User: The target is the copper chaperone PCu(A)C from Methylobacterium.

Target sequence: MRTVTLALLATTLTFAAAPAALATELQATRPISIDLASFRGSAYYTETKDGYRVVATLATVNSGAEQPQVIRMVTTLNADQTVHLSVPGALGTDGRETTIAFSRRGNRVDVAAAE

Starting antibody Fv, numbered sequentially along each chain: VH: QVQLVQSGAEVKKPGSSVKVSCKASGGTFTDYFFSWVRQAPGQGLEWMGGIDPEDGVTNYAQKFQGRVTITADESTSTAYMELSSLRSEDTAVYYCAREPVVGDPAELGFGVWGQGTLVTVSS VL: AIRMTQSPSSVSASVGDRVTITCRASQGIVVFLAWYQQKPGRAPKLLISTASNLQSGVPSRFSGGGSGRGFTLTISSLQLEDFATYYCQQLLLLTSTFGQGTKVEIK

Backbone model:
Amino acid sequence: MRTVTLALLATTLTFAAAPAALATELQATRPISIDLASFRGSAYYTETKDGYRVVATLATVNSGAEQPQVIRMVTTLNADQTVHLSVPGALGTDGRETTIAFSRRGNRVDVAAAE
Amino acid sequence: QVQLVQSGAEVKKPGSSVKVSCKASGGTFTDYFFSWVRQAPGQGLEWMGGIDPEDGVTNYAQKFQGRVTITADESTSTAYMELSSLRSEDTAVYYCAREPVVGDPAELGFGVWGQGTLVTVSS
Amino acid sequence: AIRMTQSPSSVSASVGDRVTITCRASQGIVVFLAWYQQKPGRAPKLLISTASNLQSGVPSRFSGGGSGRGFTLTISSLQLEDFATYYCQQLLLLTSTFGQGTKVEIK
């Protein structure tokens, strides 16, 4: 298990539809660009015997003067699992702490910003 | 101490293959992506491909797709690059390099490089 | 693939000069860019990660900046040991690409 930058394991929201409306679908083995709320970067997944391994390279971008917070992270998703991660100091457009969520549903993996 | 030590120089005939090794010491081998970068005489750096030893997933530059094979052996902490159907324009120094899979901003990028392996392709 | 274009291809400069090298990406890469120094016969050395993060042991006269598509490497007061070739590299996609290089030569 590789390290994860400070993660706040949030409640699983029962509203899967909202993440899909603001979500980006990942691809197997091929990184795709992420442009979600304050998060920018790329991510992909691989199918392993232990689940779907997600590798993400992410930066938070704000309209302020601060440097972006940057992380490369790994998490493994079981069927129908959602993992929420927080980036320290990341704020959404409304000033609330922003998290990013990786969700697996069947053979589909999505990434979405949750505020 | 972190090091990447590559195999020695090679002279090859056109049409043959070469396999270059890159032995890593220091750190946990599967915590890093390993990449191969070549440099022809007087030319710039050219990324060829890379591997994540944890899951064996490879990525190749389009130019080398079909000719390059990158592998990793966790038991010996060694990455390999094999280039087939060699031509004279494949004469270059071949470097391995690594970057962490998980890292903060100061850790991203190729922080550790091998010493390079000269491959000369001539008749 | 993300193309990286450096300018200038070469620069002639004297010790003490301020040198600025630019790198432009064919699409936005946020801050996912690295800078390398390479001297003849040696492997490249990572100078700056993620556009502006100076690596340990790299002199403070080196600085990096930019985001999106346009990036700079600045040497505020060129030293004799800084004559080398400099490369940018995008870090956004794992199918990585380097700029073509900028040679900094003694005048």

Every structure and binding outcome here comes from a computational prediction rather than a measurement.

The first trial is VH T30S/V101S. T30 has no consistent target contact, and V101 only grazes target R53, R72 and V74. Is this something I'd regret ordering, binding-wise?

Model: Probably; predicted binding gets far worse. The variant cannot be placed reliably on the target, so there are no contacts to interpret. V101 may help shape CDR-H3, but neither swap can be singled out. The starting design remains the template, the best design so far.

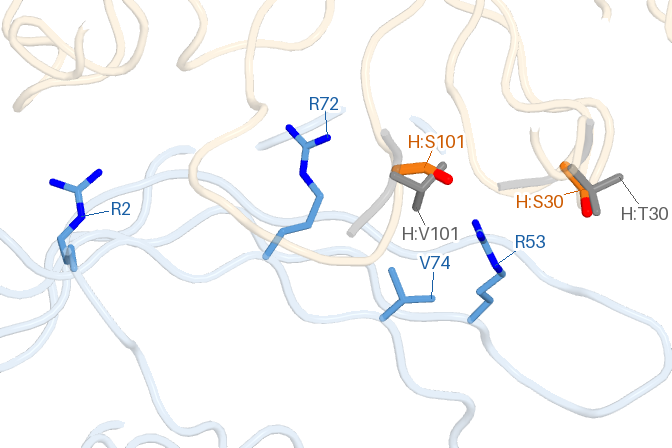
VH T30S/V101S with target R2, R53, R72 and V74, showing old side chains in gray, new ones in orange and target residues in blue. Each close-up shows one of several predicted models, with close polar atoms joined by dashes; some don't hold up in repeat predictions, and the text doesn't count them.

User: VH P105, in CDR-H3, rests against target V70. What's the binding outcome of P105V?

Model: No meaningful shift is predicted. Valine also rests against V70, so one small nonpolar side chain seems to stand in for another. The template keeps proline.

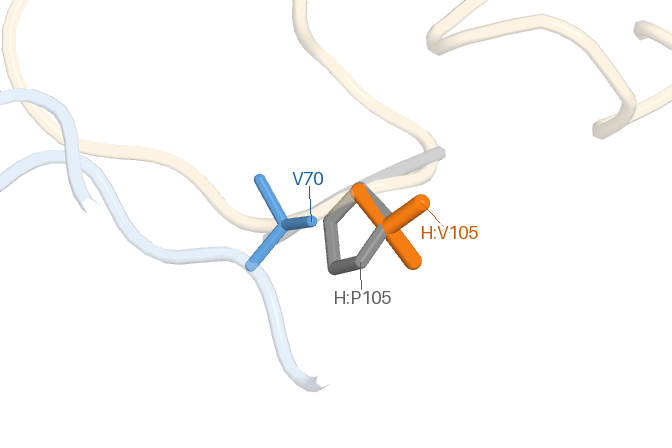
VH P105V with target V70.

User: VL L91, in CDR-L3, lightly brushes target T57 and R72. Give a verdict on L91F: tighter, looser or the same?

Model: Tighter, as modelled, and L91F joins the template. Phenylalanine only brushes target R72, while VL F32 loses its contact with target V70, so the contacts don't explain the gain. The larger ring might support the binder's own loops.

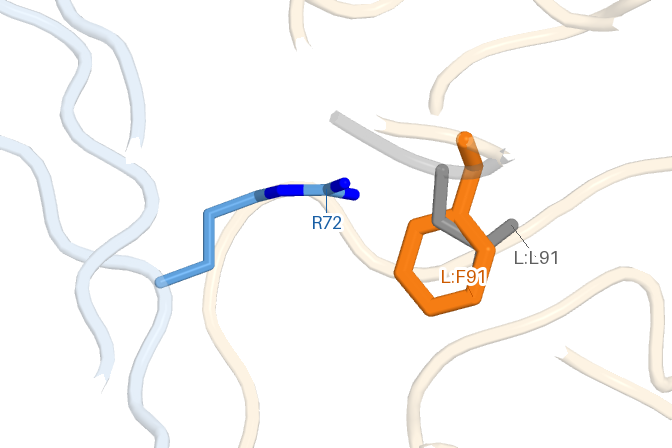
VL L91F with target R72.

User: VH F33, in CDR-H1, lies against target R72. Where does F33Y stand relative to the template?

Model: Behind it in predicted binding, so F33 stays. Tyrosine makes no lasting target contact. Its added hydroxyl may fit poorly here, displacing a ring that otherwise offers the arginine a flat surface.

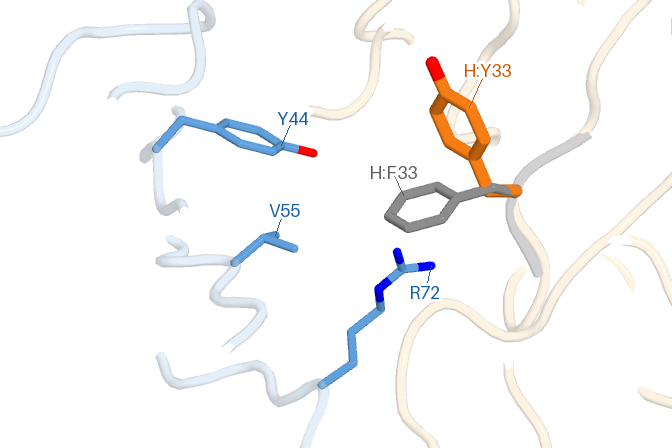
VH F33Y with target Y44, V55 and R72.

User: VL L92, in CDR-L3, touches target G41. Does L92G leave binding better or worse?

Model: Far better, by prediction, and the swap is carried forward. The G92 backbone hydrogen-bonds to target R72. VH V57 also gains contact with target Y44, and VL V30 with target A59 and V61. Removing the side chain probably gives the loop room and flexibility, letting both chains settle against the target.

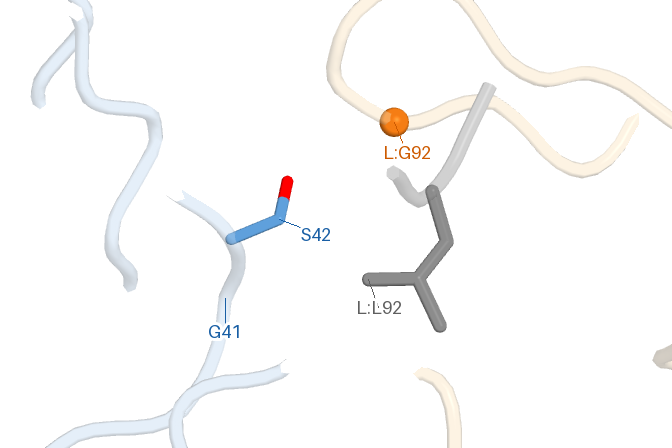
VL L92G with target G41 and S42.

User: VL V31, in CDR-L1, contacts target P68. Would I regret ordering V31I?

Model: Not really; expected binding is about unchanged. The longer isoleucine reaches target V70 as well as P68, but that extra nonpolar contact apparently adds little by itself. The template keeps valine.

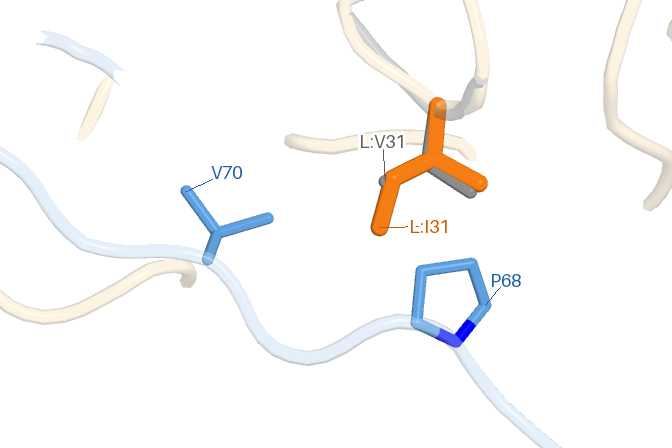
VL V31I with target P68 and V70.

User: VL G92 hydrogen-bonds through its backbone to target R72. What's the outcome of G92K?

Model: A reduction in predicted binding, so glycine stays. The lysine backbone bonds to target S42 instead. VH V57 gains contact with target T46 and VL S52 bonds to target Q67, but VH D52 loses its bond to target Y44, and VL V30 leaves target A59 and V61. Leucine and lysine both trail glycine, suggesting that a long side chain here disturbs how the binder sits.

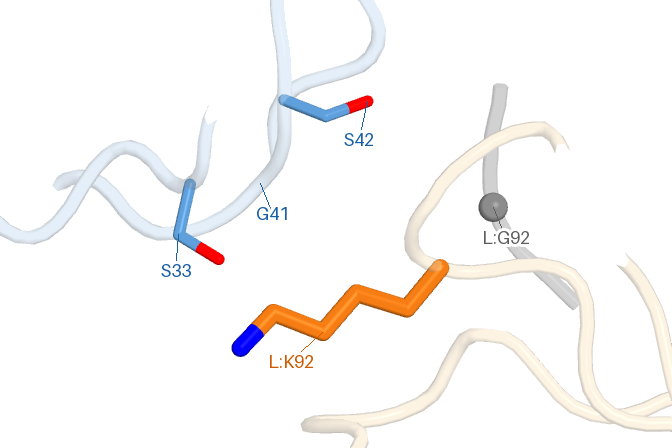
VL G92K with target S33, G41 and S42.

User: VH V101 skims target R53, V55 and R72 through V74, while VL F32, in CDR-L1, covers target T57, L58 and A59. Is VH V101R/VL F32W tighter, looser or the same?

Model: Much looser, as computed, and the template is unchanged. VH R101 makes a backbone hydrogen bond to target R72 but brings positive charge close to target R53. VL W32 keeps the old ring's contacts, adds target V70 and bonds to the backbone of target R40. Charge repulsion is a plausible cause, though tryptophan's bulk could also contribute.

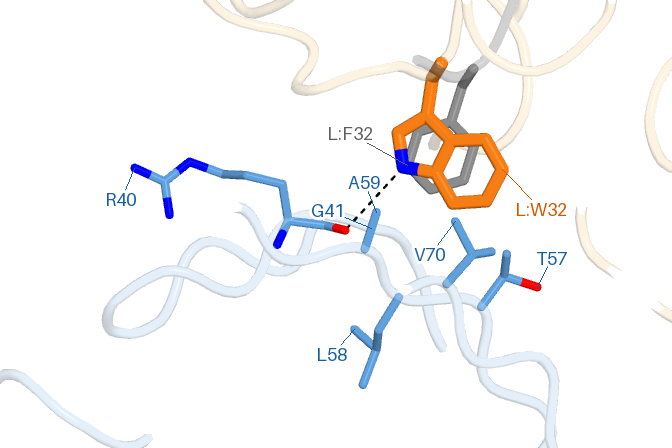
VL F32W with target R40, G41, T57, L58, A59 and V70.

User: VH P105 touches target V70, and VL V31 touches target P68. Where does VH P105G/VL V31I stand against the template?

Model: Ahead in predicted binding, and both swaps are kept. VH G105 forms a backbone-to-backbone hydrogen bond with target V70. VL I31 touches target P68 and V70, and VL F32 and T50 also close in on V70. Removing proline's ring may let CDR-H3 fit this strand better. Still, P105V and V31I each changed little in earlier templates, so the gain may depend on the combination or its surroundings.

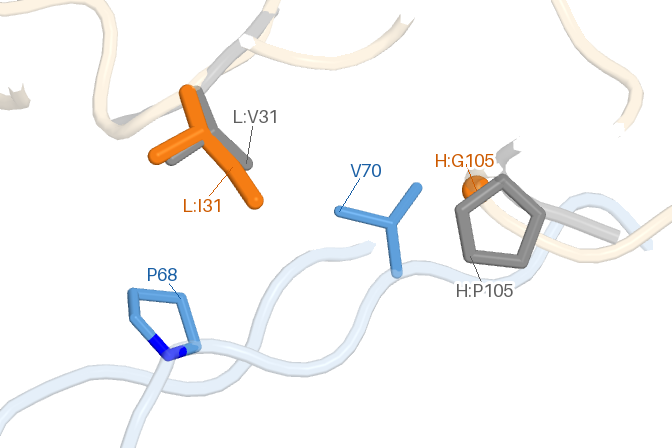
VH P105G/VL V31I with target P68 and V70.

User: VL T50, in CDR-L2, now sits against target V70. Is binding better or worse with T50W?

Model: Worse, according to the prediction, so threonine stays. Tryptophan still meets V70, but VL V30 loses contact with target A59 and P68. The large ring probably crowds the site and nudges CDR-L1 away.

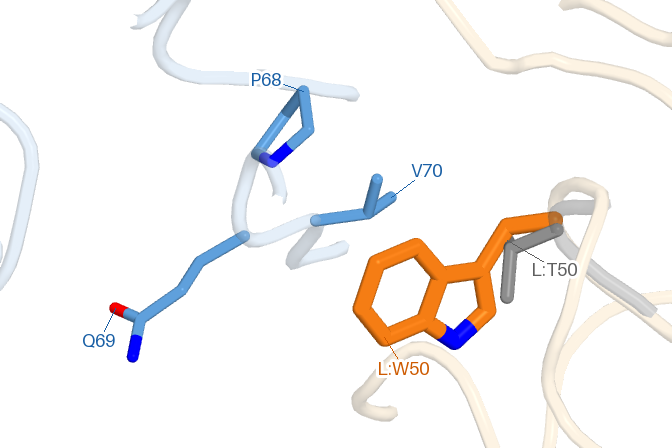
VL T50W with target P68, Q69 and V70.

User: VL S52, also in CDR-L2, only just reaches target Q67. Is S52Y an order I'd regret?

Model: Not really; modelled binding is about the same. Tyrosine makes fuller contact with Q67, but leaning on a flexible polar loop residue may be worth little. The template keeps serine.

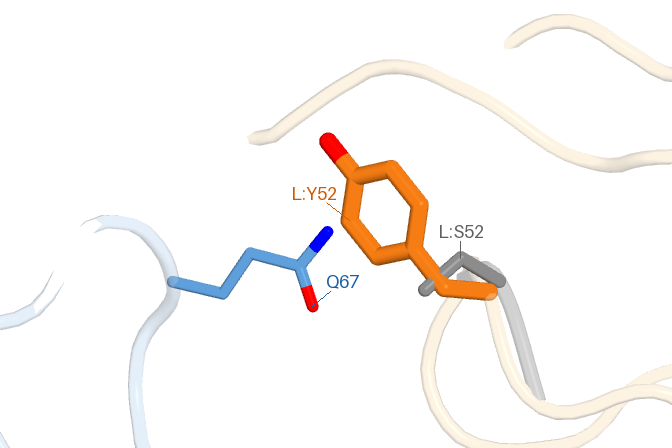
VL S52Y with target Q67, with the old binder overlaid on the new pose.

User: VH G105 bonds to the backbone of target V70. What does G105D do to binding?

Model: No meaningful shift is expected, and glycine stays. Aspartate rests against V70 without the backbone hydrogen bond. That bond therefore looks dispensable, and is unlikely to be the whole explanation for the earlier gain.

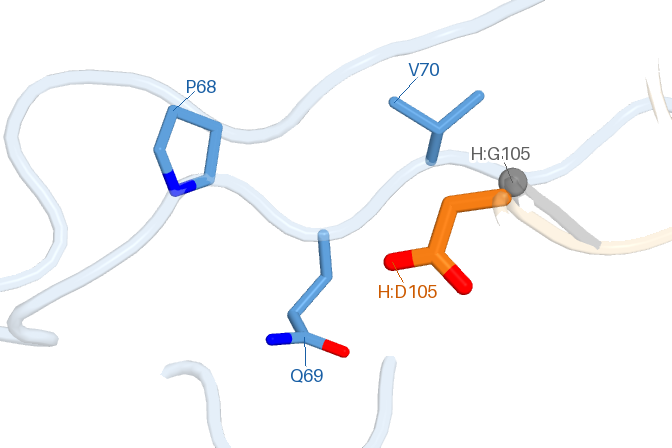
VH G105D with target P68, Q69 and V70.

User: VH G103, in CDR-H3, bonds backbone to backbone with target R72, and VL F32 covers target G41, T57, L58, A59 and V70. What's the verdict on VH G103A/VL F32Y?

Model: About the same predicted binding, so neither swap is adopted. VH A103 keeps the backbone bond, though VH V102 loses target M73. VL Y32 hydrogen-bonds to the backbones of target R40 and A59 and presses against R40, but gives up L58 and V70. The new polar contacts may roughly offset the lost nonpolar ones.

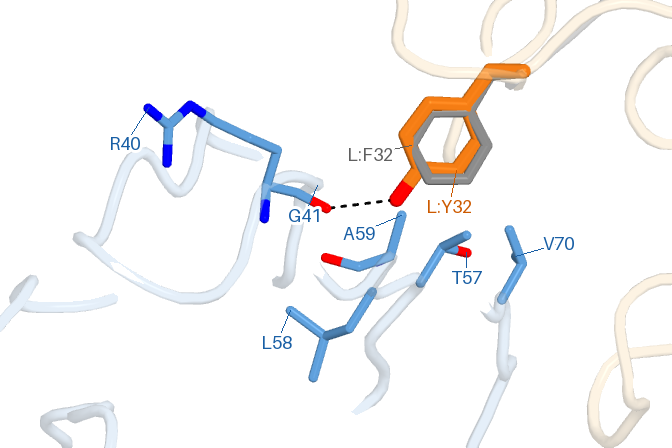
VL F32Y with target R40, G41, T57, L58, A59 and V70.

User: VH G103 has that same bond to target R72. VL L93, in CDR-L3, bonds through its backbone to target S42 and nestles among S42, A43, Y44, V55 and R72. Does VH G103D/VL L93E bind better or worse?

Model: Far worse, as predicted, and the template stands. VH D103 keeps the backbone bond, but VL E93 has no stable target contact. VH D52 loses its bond to target Y44, VH V57 shifts from target Y44 to T46, and VH V102 loses target M73. Glutamate probably suits leucine's largely nonpolar niche poorly, despite the nearby arginine, although G103D may share the blame.

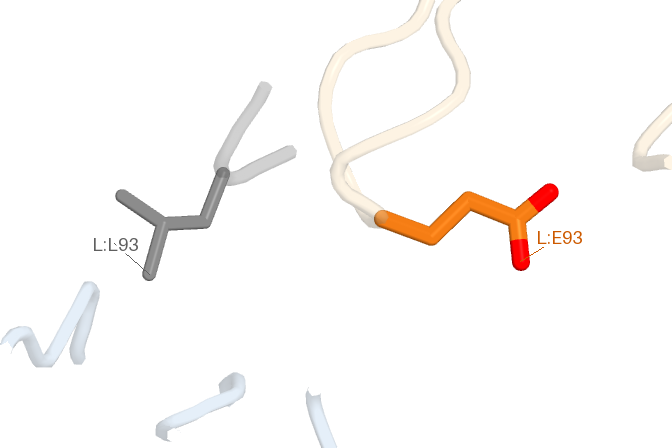
VL L93E, with the old binder overlaid on the new pose.

User: VH D52, in CDR-H2, touches and hydrogen-bonds to target Y44 and forms a salt bridge with target R53. VL V30, in CDR-L1, contacts target R40, A59, V61 and P68. Where does VH D52G/VL V30R stand relative to the template?

Model: Far behind in computed binding, so it is not kept. No reliable bound arrangement emerges. Glycine removes the carboxylate that paired with target R53, while arginine may crowd a mostly nonpolar patch and repel target R40. Either or both could be responsible.

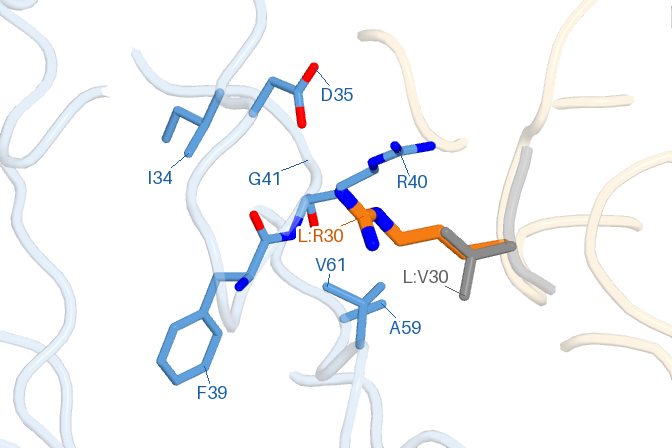
VL V30R overlaid on the earlier design's pose, with target residues including R40, G41, A59 and V61.

User: Which design is best overall, and what does this target want from a binder?

Model: The best carries VH P105G and VL V31I/L91F/L92G. It is predicted to bind far better than the starting design, with a confidently modelled interface.

Final sequence: VH: QVQLVQSGAEVKKPGSSVKVSCKASGGTFTDYFFSWVRQAPGQGLEWMGGIDPEDGVTNYAQKFQGRVTITADESTSTAYMELSSLRSEDTAVYYCAREPVVGDGAELGFGVWGQGTLVTVSS VL: AIRMTQSPSSVSASVGDRVTITCRASQGIVIFLAWYQQKPGRAPKLLISTASNLQSGVPSRFSGGGSGRGFTLTISSLQLEDFATYYCQQFGLLTSTFGQGTKVEIK

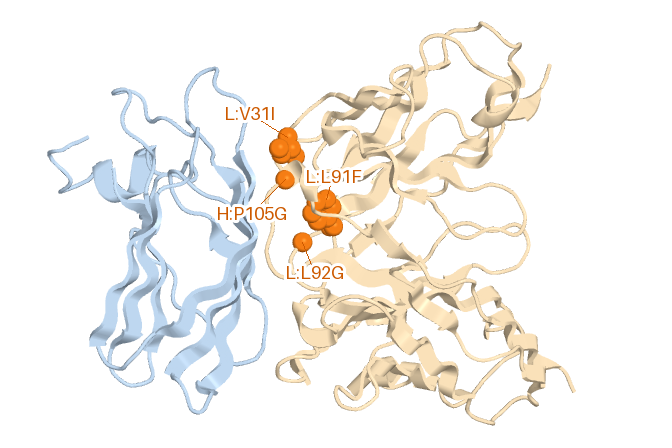
The whole final complex, with the target in pale blue, the binder in pale orange and side chains that differ from the start as orange spheres.

The predictions favor a binder that surrounds target R72. VH E99 supplies a salt bridge, VH F33 and L108 provide nonpolar surfaces, and the backbones of VH P100, VH G103 and VL G92 add hydrogen bonds. Nearby, acidic VH D52 and D55 pair with target R53 and bond to target Y44 and T46, respectively.

They also favor nonpolar side chains across the target's strands: VL L93 by target Y44 and V55, VL V30 by target A59 and V61, an aromatic VL F32 over target T57 through A59, and VH V102 on target M73 and V74. Most of these roles are inferred from contacts or paired swaps.

Single swaps favor glycine at VL 92 most strongly, along with phenylalanine at VL 91. VH 105 and VL 52 tolerate some variety. The predictions disfavor long side chains at VL 92, tryptophan at VL 50 and tyrosine at VH 33. Less certainly, paired swaps warn against polar or charged replacements for VH V101, charges at VL 30 or VL 93, and removing the acid at VH 52.